The site on this ABM domain-containing protein from Verrucomicrobiales posed a problem of mixed chemistry. Acidic and amide side chains lined its helices, close to hydrophobic residues and a glycine-containing loop. Covering such a surface displaces water from polar groups, which then need new partners. No binder here was made or tested, and all structures and binding effects are predictions.

Target: MVFVNLQLRIKKGLESEFIEELNVLLKETRAYEGCHAVYFIQNQDDPSNLEFCSKWDSRQHYENYLQWRIDSGILEDVSNRYGDGDPVWRYFDLVSEF

Starting nanobody: EVQLAESGGGLVEPGGSLRLSCAASGRYLFFYVLGWGRQAPGKQRELVATINFFGRTKYVDSVKGRFTISRDNAKNTVYLQMNSLKPEDTAVYYCNAQRIPASKEPQDSWGQGTQVTVSS

Here is the predicted structure of the unmutated complex.
Amino acid sequence: MVFVNLQLRIKKGLESEFIEELNVLLKETRAYEGCHAVYFIQNQDDPSNLEFCSKWDSRQHYENYLQWRIDSGILEDVSNRYGDGDPVWRYFDLVSEF
Amino acid sequence: EVQLAESGGGLVEPGGSLRLSCAASGRYLFFYVLGWGRQAPGKQRELVATINFFGRTKYVDSVKGRFTISRDNAKNTVYLQMNSLKPEDTAVYYCNAQRIPASKEPQDSWGQGTQVTVSS
Repeated sequence: MVFVNLQLRIKKGLESEFIEELNVLLKETRAYEGCHAVYFIQNQDDPSNLEFCSKWDSRQHYENYLQWRIDSGILEDVSNRYGDGDPVWRYFDLVSEF
Repeated sequence: EVQLAESGGGLVEPGGSLRLSCAASGRYLFFYVLGWGRQAPGKQRELVATINFFGRTKYVDSVKGRFTISRDNAKNTVYLQMNSLKPEDTAVYYCNAQRIPASKEPQDSWGQGTQVTVSS
């Protein structure tokens, strides 16, 4: 079980449009093999910082999902339209859940 | 949009080793599959090894077990470790970057190449 955090920087002024578009795509993410949860979150002190926190069966399940998005061309398209910097991935073991 | 710069080519004896390096630069390199191709005199260029952002590799049969591709995402650098070199490995080696843009037509970018010569 892996917890994946993906940190993004979004072009100033495009945050709401990005959220609307990604909310459609994230339904497919939640349904993807090995996905257990997806949280789409925005930094309250820096609205151009948006992140995903997601829970997966394994790192390989998440990487399979992300490669599928890459192969579709959607990741490049969304990155060019909305991105303002390189994404940062962090991978965590789920130590405890209460 | 990606720029590729190869280094590490040279002259080596049969059975020897070389390590090629390729510095990649550009935005959003995470959606690129990086690789190495080669072109021997009088032959078509062939892709011999690839590695995705997550470190998953593919090799052609002629180099499998002898060549190892690796990728350092922090340095945006891809390496080709070539062991047990044979005269038939003599070629210009090119760094390669592949992507599927929003148009969904695959795009290849190639570096300028580095000569590898294996001779007795």

Numbering is sequential along each chain, rather than by an antibody scheme. All mutations were in the binder, and each variant was built on and compared with the best design so far.

## Variant 1

F to Q at position 30, with A to M at 102, was predicted to weaken binding greatly. F30 in CDR1 had rested on target L75, P87 and W89, and A102 in CDR3 on target D77. No reliable pose emerged. Glutamine may have suited that hydrophobic patch poorly, but neither mutation was isolated.

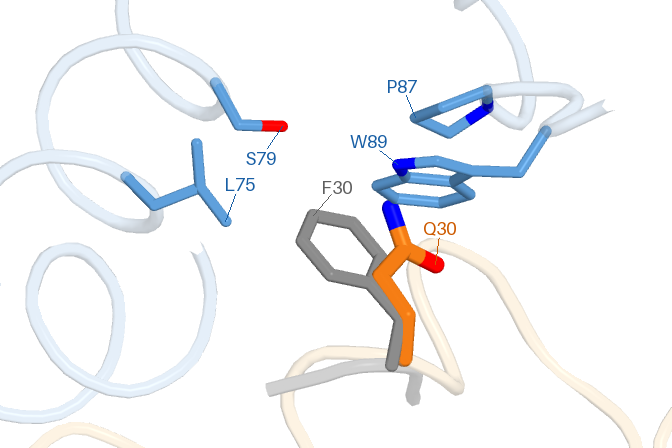
F to Q at 30 near target L75, P87 and W89, with the old side chain gray, the new one orange and target residues blue. These views use one predicted model apiece and draw its polar contacts as dashes; a bond that most other predictions lack is treated as absent in the text.

## Variant 2

For N to R at position 52, predicted binding deteriorated sharply. N52 in CDR2 had hydrogen-bonded to target Q67. The longer, charged arginine could not be placed with confidence, so the contacts offered no explanation.

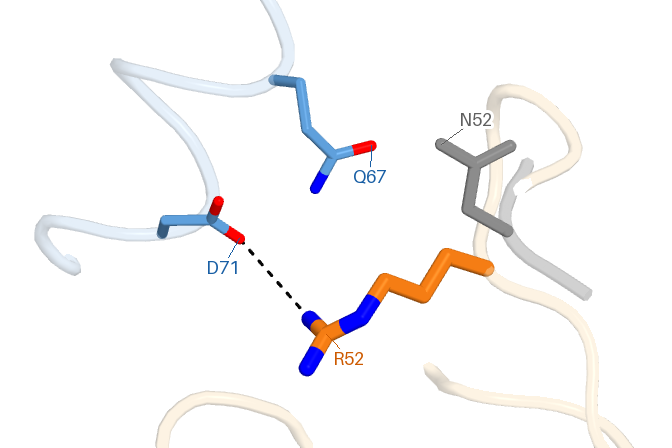
N to R at 52 beside target Q67 and D71.

## Variant 3

After Y to F at position 28 and R to Y at 99, the binder showed a large loss in predicted affinity, and its pose was uncertain. Y28 in CDR1 had lain against target S79 and P87 and hydrogen-bonded to the G83 backbone. R99 in CDR3 had formed a salt bridge with target E76. The mutations removed a hydroxyl and a charge, and either could have mattered.

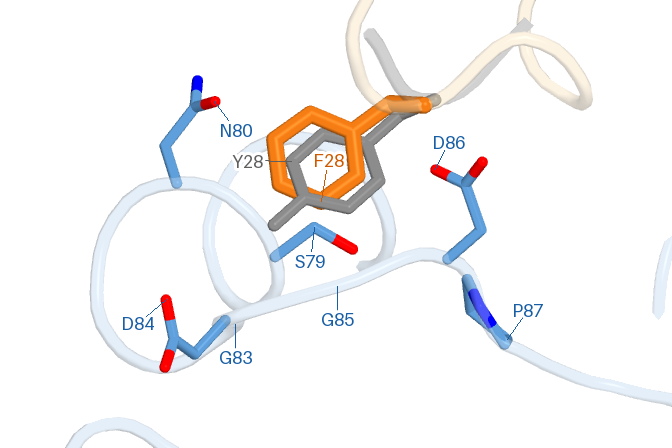
Y to F at 28 near target S79, G83 and P87.

## Variant 4

With K to R at position 104, modelled binding declined. K104 in CDR3 had only grazed target S72, and arginine preserved its charge. That marginal contact did not explain the decline or the unresolved pose.

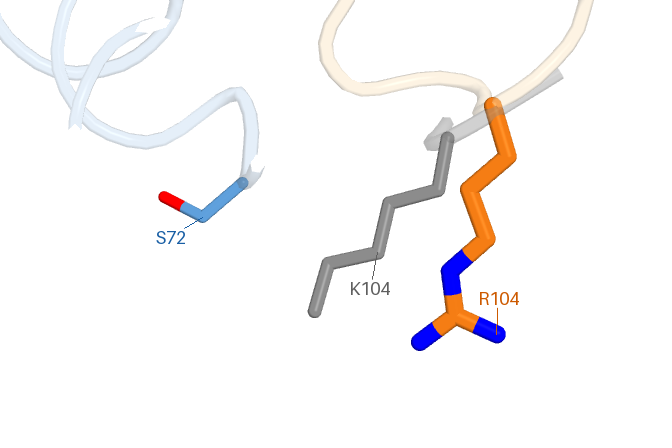
K to R at 104 beside target S72.

## Variant 5

In the variant with F to L at position 31 and F to W at 54, predicted recognition was much poorer. F31 in CDR1 had leaned on target E76, and F54 in CDR2 on target E63 and L66. One side chain shrank and the other grew, and without a dependable pose neither could be blamed.

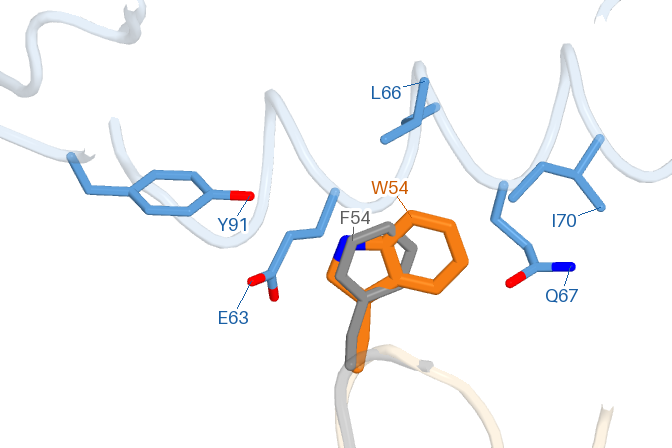
F to W at 54 near target E63, L66 and Q67.

## Variant 6

With N to R at position 52, Q to V at 98 and I to P at 100, modelled engagement strengthened, and all three mutations were carried forward. R52 traded the hydrogen bond to target Q67 for packing there and a salt bridge with target D71. P100 lay against target I70, whereas I100 had covered D71. Position 98 made no steady contact before or after.

Binder A102 gained packing on target S72, and binder S103 a hydrogen bond to target E76. Binder Y28 left target P87, and binder R56 lost its hydrogen bond to target N64. Since arginine alone had fared badly, its value apparently depended on the CDR3 changes, perhaps because replacing I100 freed D71.

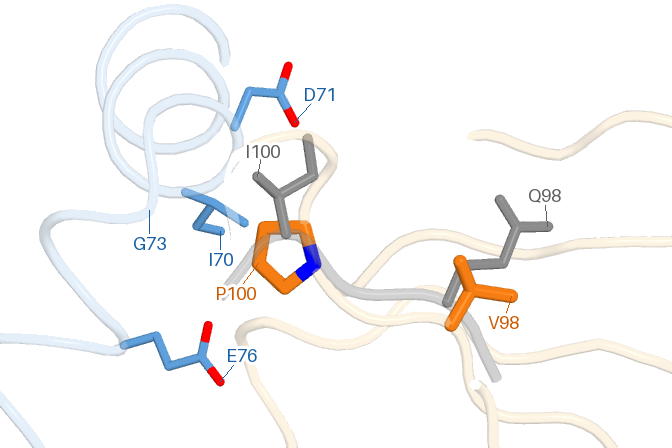
I to P at 100 and Q to V at 98, with target I70, D71 and E76.

## Variant 7

F to W at position 54, P to K at 101 and K to N at 104 were together predicted to weaken binding severely. F54 had touched target E63 and L66, and P101 target D71, while K104 had no steady partner. No trustworthy pose showed whether added bulk, lost rigidity or relocated charge was responsible.

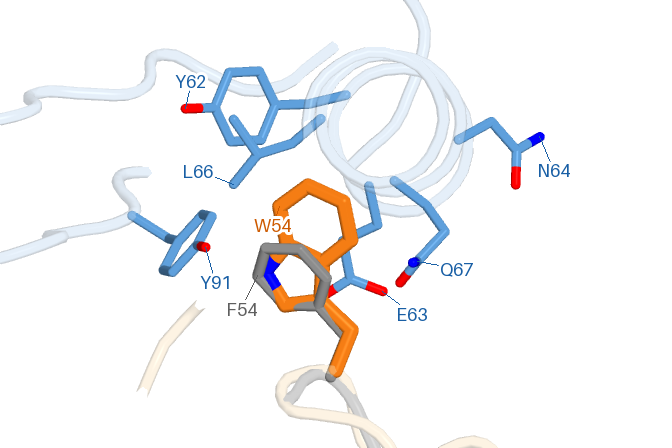
F to W at 54 near target E63 and L66, laid onto the earlier design's pose.

## Variant 8

For F to Y at position 31, R to M at 52 and A to E at 102, predicted binding fell steeply, leaving the pose undefined. F31 had contacted target I70 and E76, and A102 target S72. Methionine could not keep the salt bridge to target D71, and glutamate brought negative charge toward an acidic surface. Both were plausible costs.

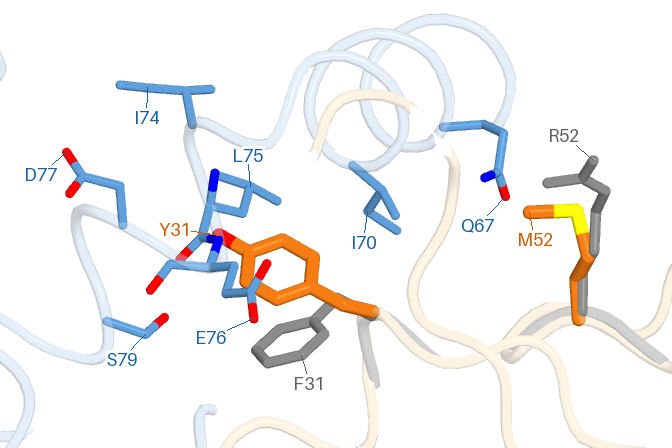
F to Y at 31 and R to M at 52 near target Q67, I70 and E76, laid onto the earlier design's pose.

## Variant 9

After Y to L at position 28, F to D at 54 and R to Y at 56, predicted affinity was far lower, with no credible pose. Y28 had packed and hydrogen-bonded along target S79, G83 and D86, while R56 had only brushed target Q60. Leucine offered less surface, and aspartate at 54 may have repelled target E63.

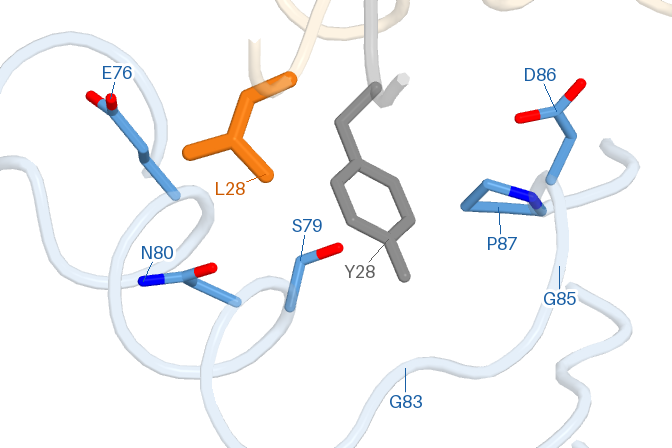
Y to L at 28 near target S79, G83 and D86.

## Variant 10

With F to K at position 54, R to T at 99 and P to Y at 100, modelled binding deteriorated badly. These positions had met target E63 and L66, E76, and I70, respectively. Threonine could not reproduce the salt bridge to E76, though the uncertain pose left the cause open.

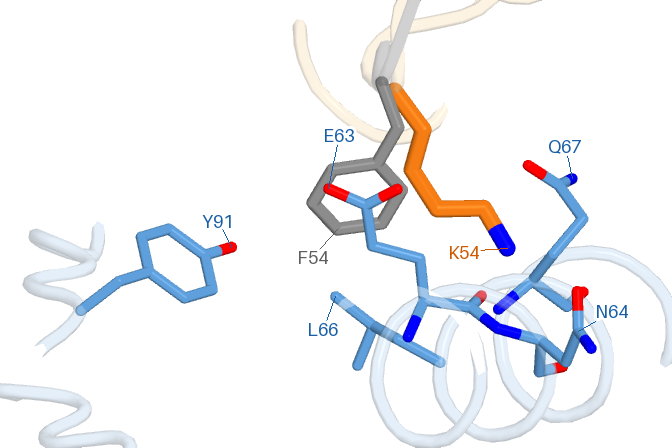
F to K at 54 near target E63 and L66, laid onto the earlier design's pose.

## Variant 11

In the variant with P to K at position 100, predicted recognition was far poorer, and no pose was well supported. P100 had sat against target I70. A flexible, charged lysine may have matched that nonpolar neighbor poorly, or loosened CDR3, despite the acids nearby.

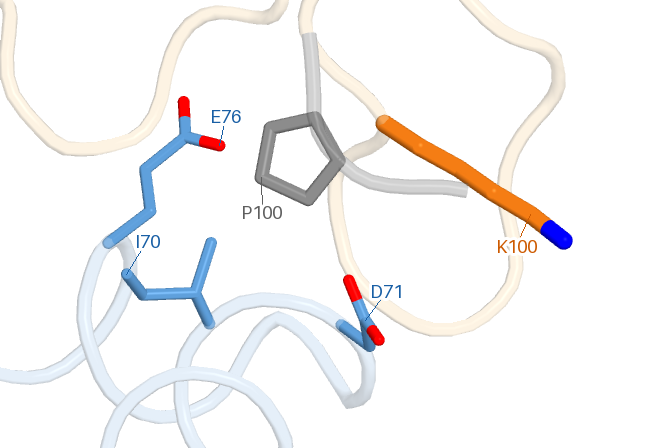
P to K at 100 near target I70, D71 and E76.

## Variant 12

With Y to F at position 28 and P to S at 100, modelled engagement faded markedly. Phenylalanine lacked the hydroxyl available to the target backbone at S79 and G83, and serine offered target I70 little nonpolar surface. No firm pose separated these possibilities.

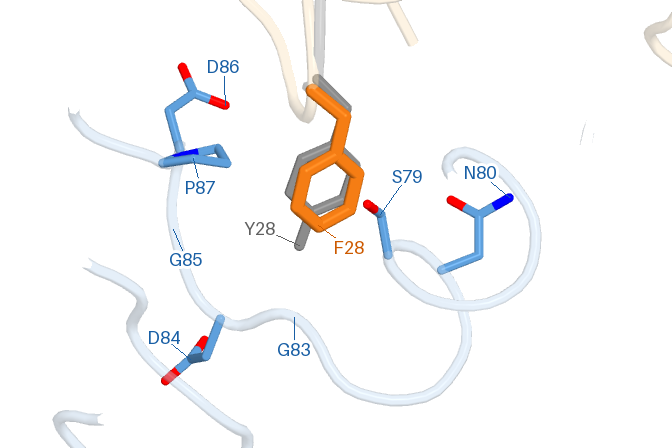
Y to F at 28 beside target S79, G83 and D86.

## Variant 13

R to T at position 27, R to H at 99 and K to T at 104 were predicted to weaken binding greatly, and the pose was unreliable. R27 in CDR1 had skimmed the target loop from G83 to D86, R99 had paired with target E76, and K104 had no lasting contact. Removing so much positive charge may have hurt against this acidic face.

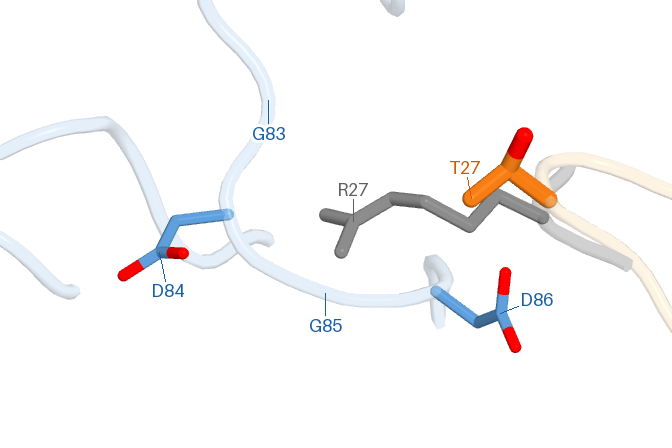
R to T at 27 near target G83 to D86, laid onto the earlier design's pose.

## Variant 14

For R to L at position 52 and P to R at 101, predicted binding dropped sharply. R52 had packed against target Q67 and paired with D71, which binder P101 also touched. An arginine at 101 apparently could not substitute for the one at 52, although no convincing pose showed why.

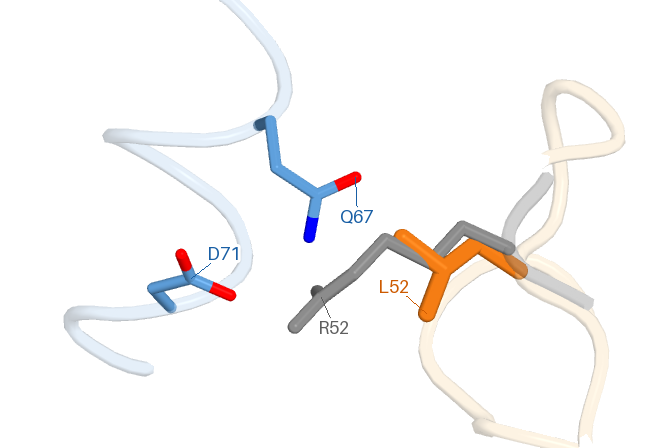
R to L at 52 beside target Q67 and D71.

## Variant 15

After Y to H at position 28, F to R at 54 and A to Y at 102, the binder lost much of its predicted affinity. The original residues had met target S79, G83 and D86, then E63 and L66, and S72, respectively. With every side chain resized and the pose in doubt, no single cause stood out.

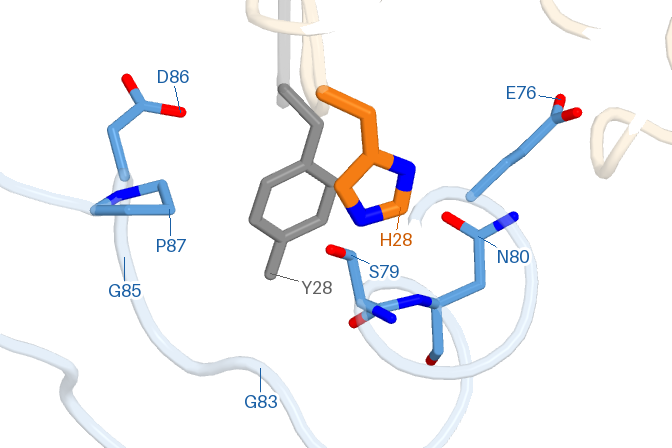
Y to H at 28 near target S79, G83 and D86, laid onto the earlier design's pose.

## Variant 16

With F to N at position 54, modelled binding improved greatly, and the mutation was kept. F54 had simply rested on target E63 and L66. N54 hydrogen-bonded to target N64, packed against E63 and Q67, and used its backbone to bond to Q60 and Q67. A small, neutral amide apparently suited this polar stretch of helix better than an aromatic ring.

Binder F53 took over the packing on E63 and L66. Binder Y28 regained target P87 but lost its hydrogen bonds to the S79 and G83 backbone and its packing on G83.

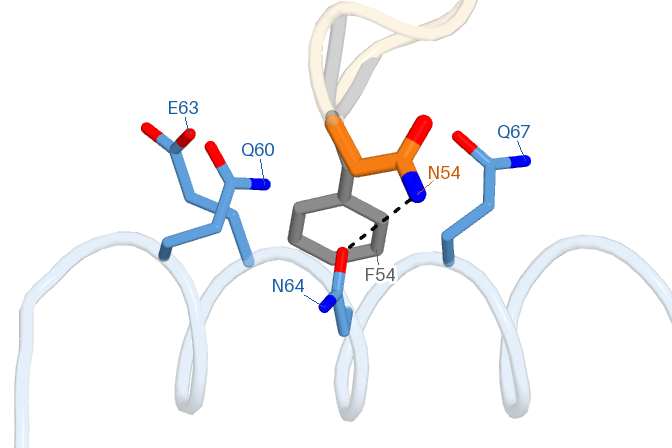
F to N at 54 among target Q60, E63, N64 and Q67, with the old binder laid onto the new pose.

## Variant 17

In the variant with Y to W at position 28 and F to L at 31, predicted recognition was better, and both mutations were retained. W28 kept tyrosine's packing on target S79, G85 and P87 and extended it to G83 and D86. It preserved the backbone bond to D86 and exchanged a hydrogen bond to the G85 backbone for one to N80. The broader ring plausibly suited a loop whose glycines leave the backbone exposed.

L31 stayed on target E76 and touched L75 instead of I70. The backbone of binder K104 gained a hydrogen bond to E76, and binder E105 one to N80. Neither mutation could be credited alone.

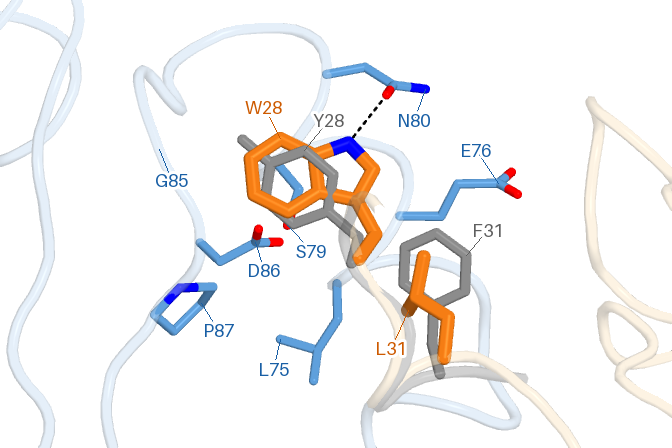
Y to W at 28 and F to L at 31 near target L75, E76, N80 and P87.

## Variant 18

With R to I at position 52, modelled engagement weakened. Isoleucine still lay against target Q67, but the salt bridge with target D71 was gone. This single change suggested that arginine's charge contributed in this setting.

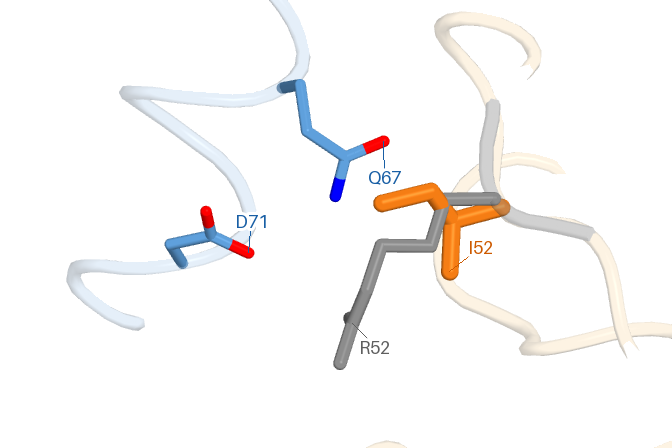
R to I at 52 beside target Q67 and D71.

## Variant 19

G to R at position 26, N to G at 54 and S to G at 103 were predicted to weaken binding greatly. Position 26 in CDR1 lost its faint contact with target D86. G54 gave up asparagine's hydrogen bonds and only grazed target E63, while G103 lost the bond to target E76. Binder F53 gained target W89 but lost E63, Q67 and I70. The missing polar contacts probably mattered, though no mutation was isolated.

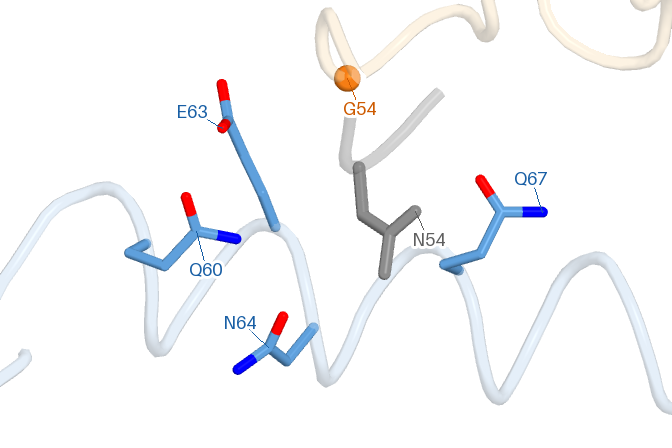
N to G at 54 near target Q60, E63, N64 and Q67.

## What the predictions favored

The best design overall was variant 17, carrying W28, L31, R52, N54, V98 and P100. Its interface was modelled with confidence, and its predicted binding was far better than that of the start.

Final nanobody: EVQLAESGGGLVEPGGSLRLSCAASGRWLFLYVLGWGRQAPGKQRELVATIRFNGRTKYVDSVKGRFTISRDNAKNTVYLQMNSLKPEDTAVYYCNAVRPPASKEPQDSWGQGTQVTVSS

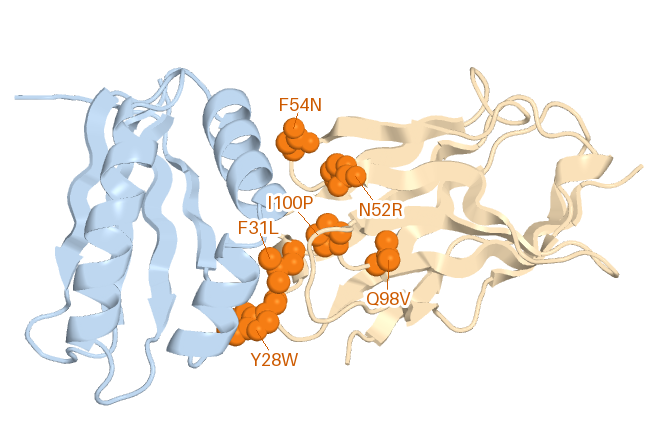
The whole final complex, with the target pale blue, the binder pale orange and side chains that differ from the start as orange spheres.

In CDR1, the predictions favored a broad aromatic at 28 along target S79 to P87, with hydrophobic side chains at 30 and 31 over target L75, P87 and W89. In CDR2, they favored a small neutral amide at 54 among target Q60, N64 and Q67, beside F53 covering target L66 and I70.

The target's acids were best met by R52 at D71 and R99 at E76, the latter joined by hydrogen bonds from binder S103 and the K104 backbone. R52 appeared to help only once V98 and P100 were present. Binder E105 bonded to target N80 but sat close to the like charge of E76, a possible liability.

The predictions argued against replacing R52 with a hydrophobic residue or P100 with lysine. Less directly, since the evidence came from combined mutations, they disfavored removing R99, making position 30 polar, or putting tryptophan, glycine or a charged residue at 54. Positive charge appeared useful where it could reach a particular carboxylate, and adding it elsewhere brought no predicted gain.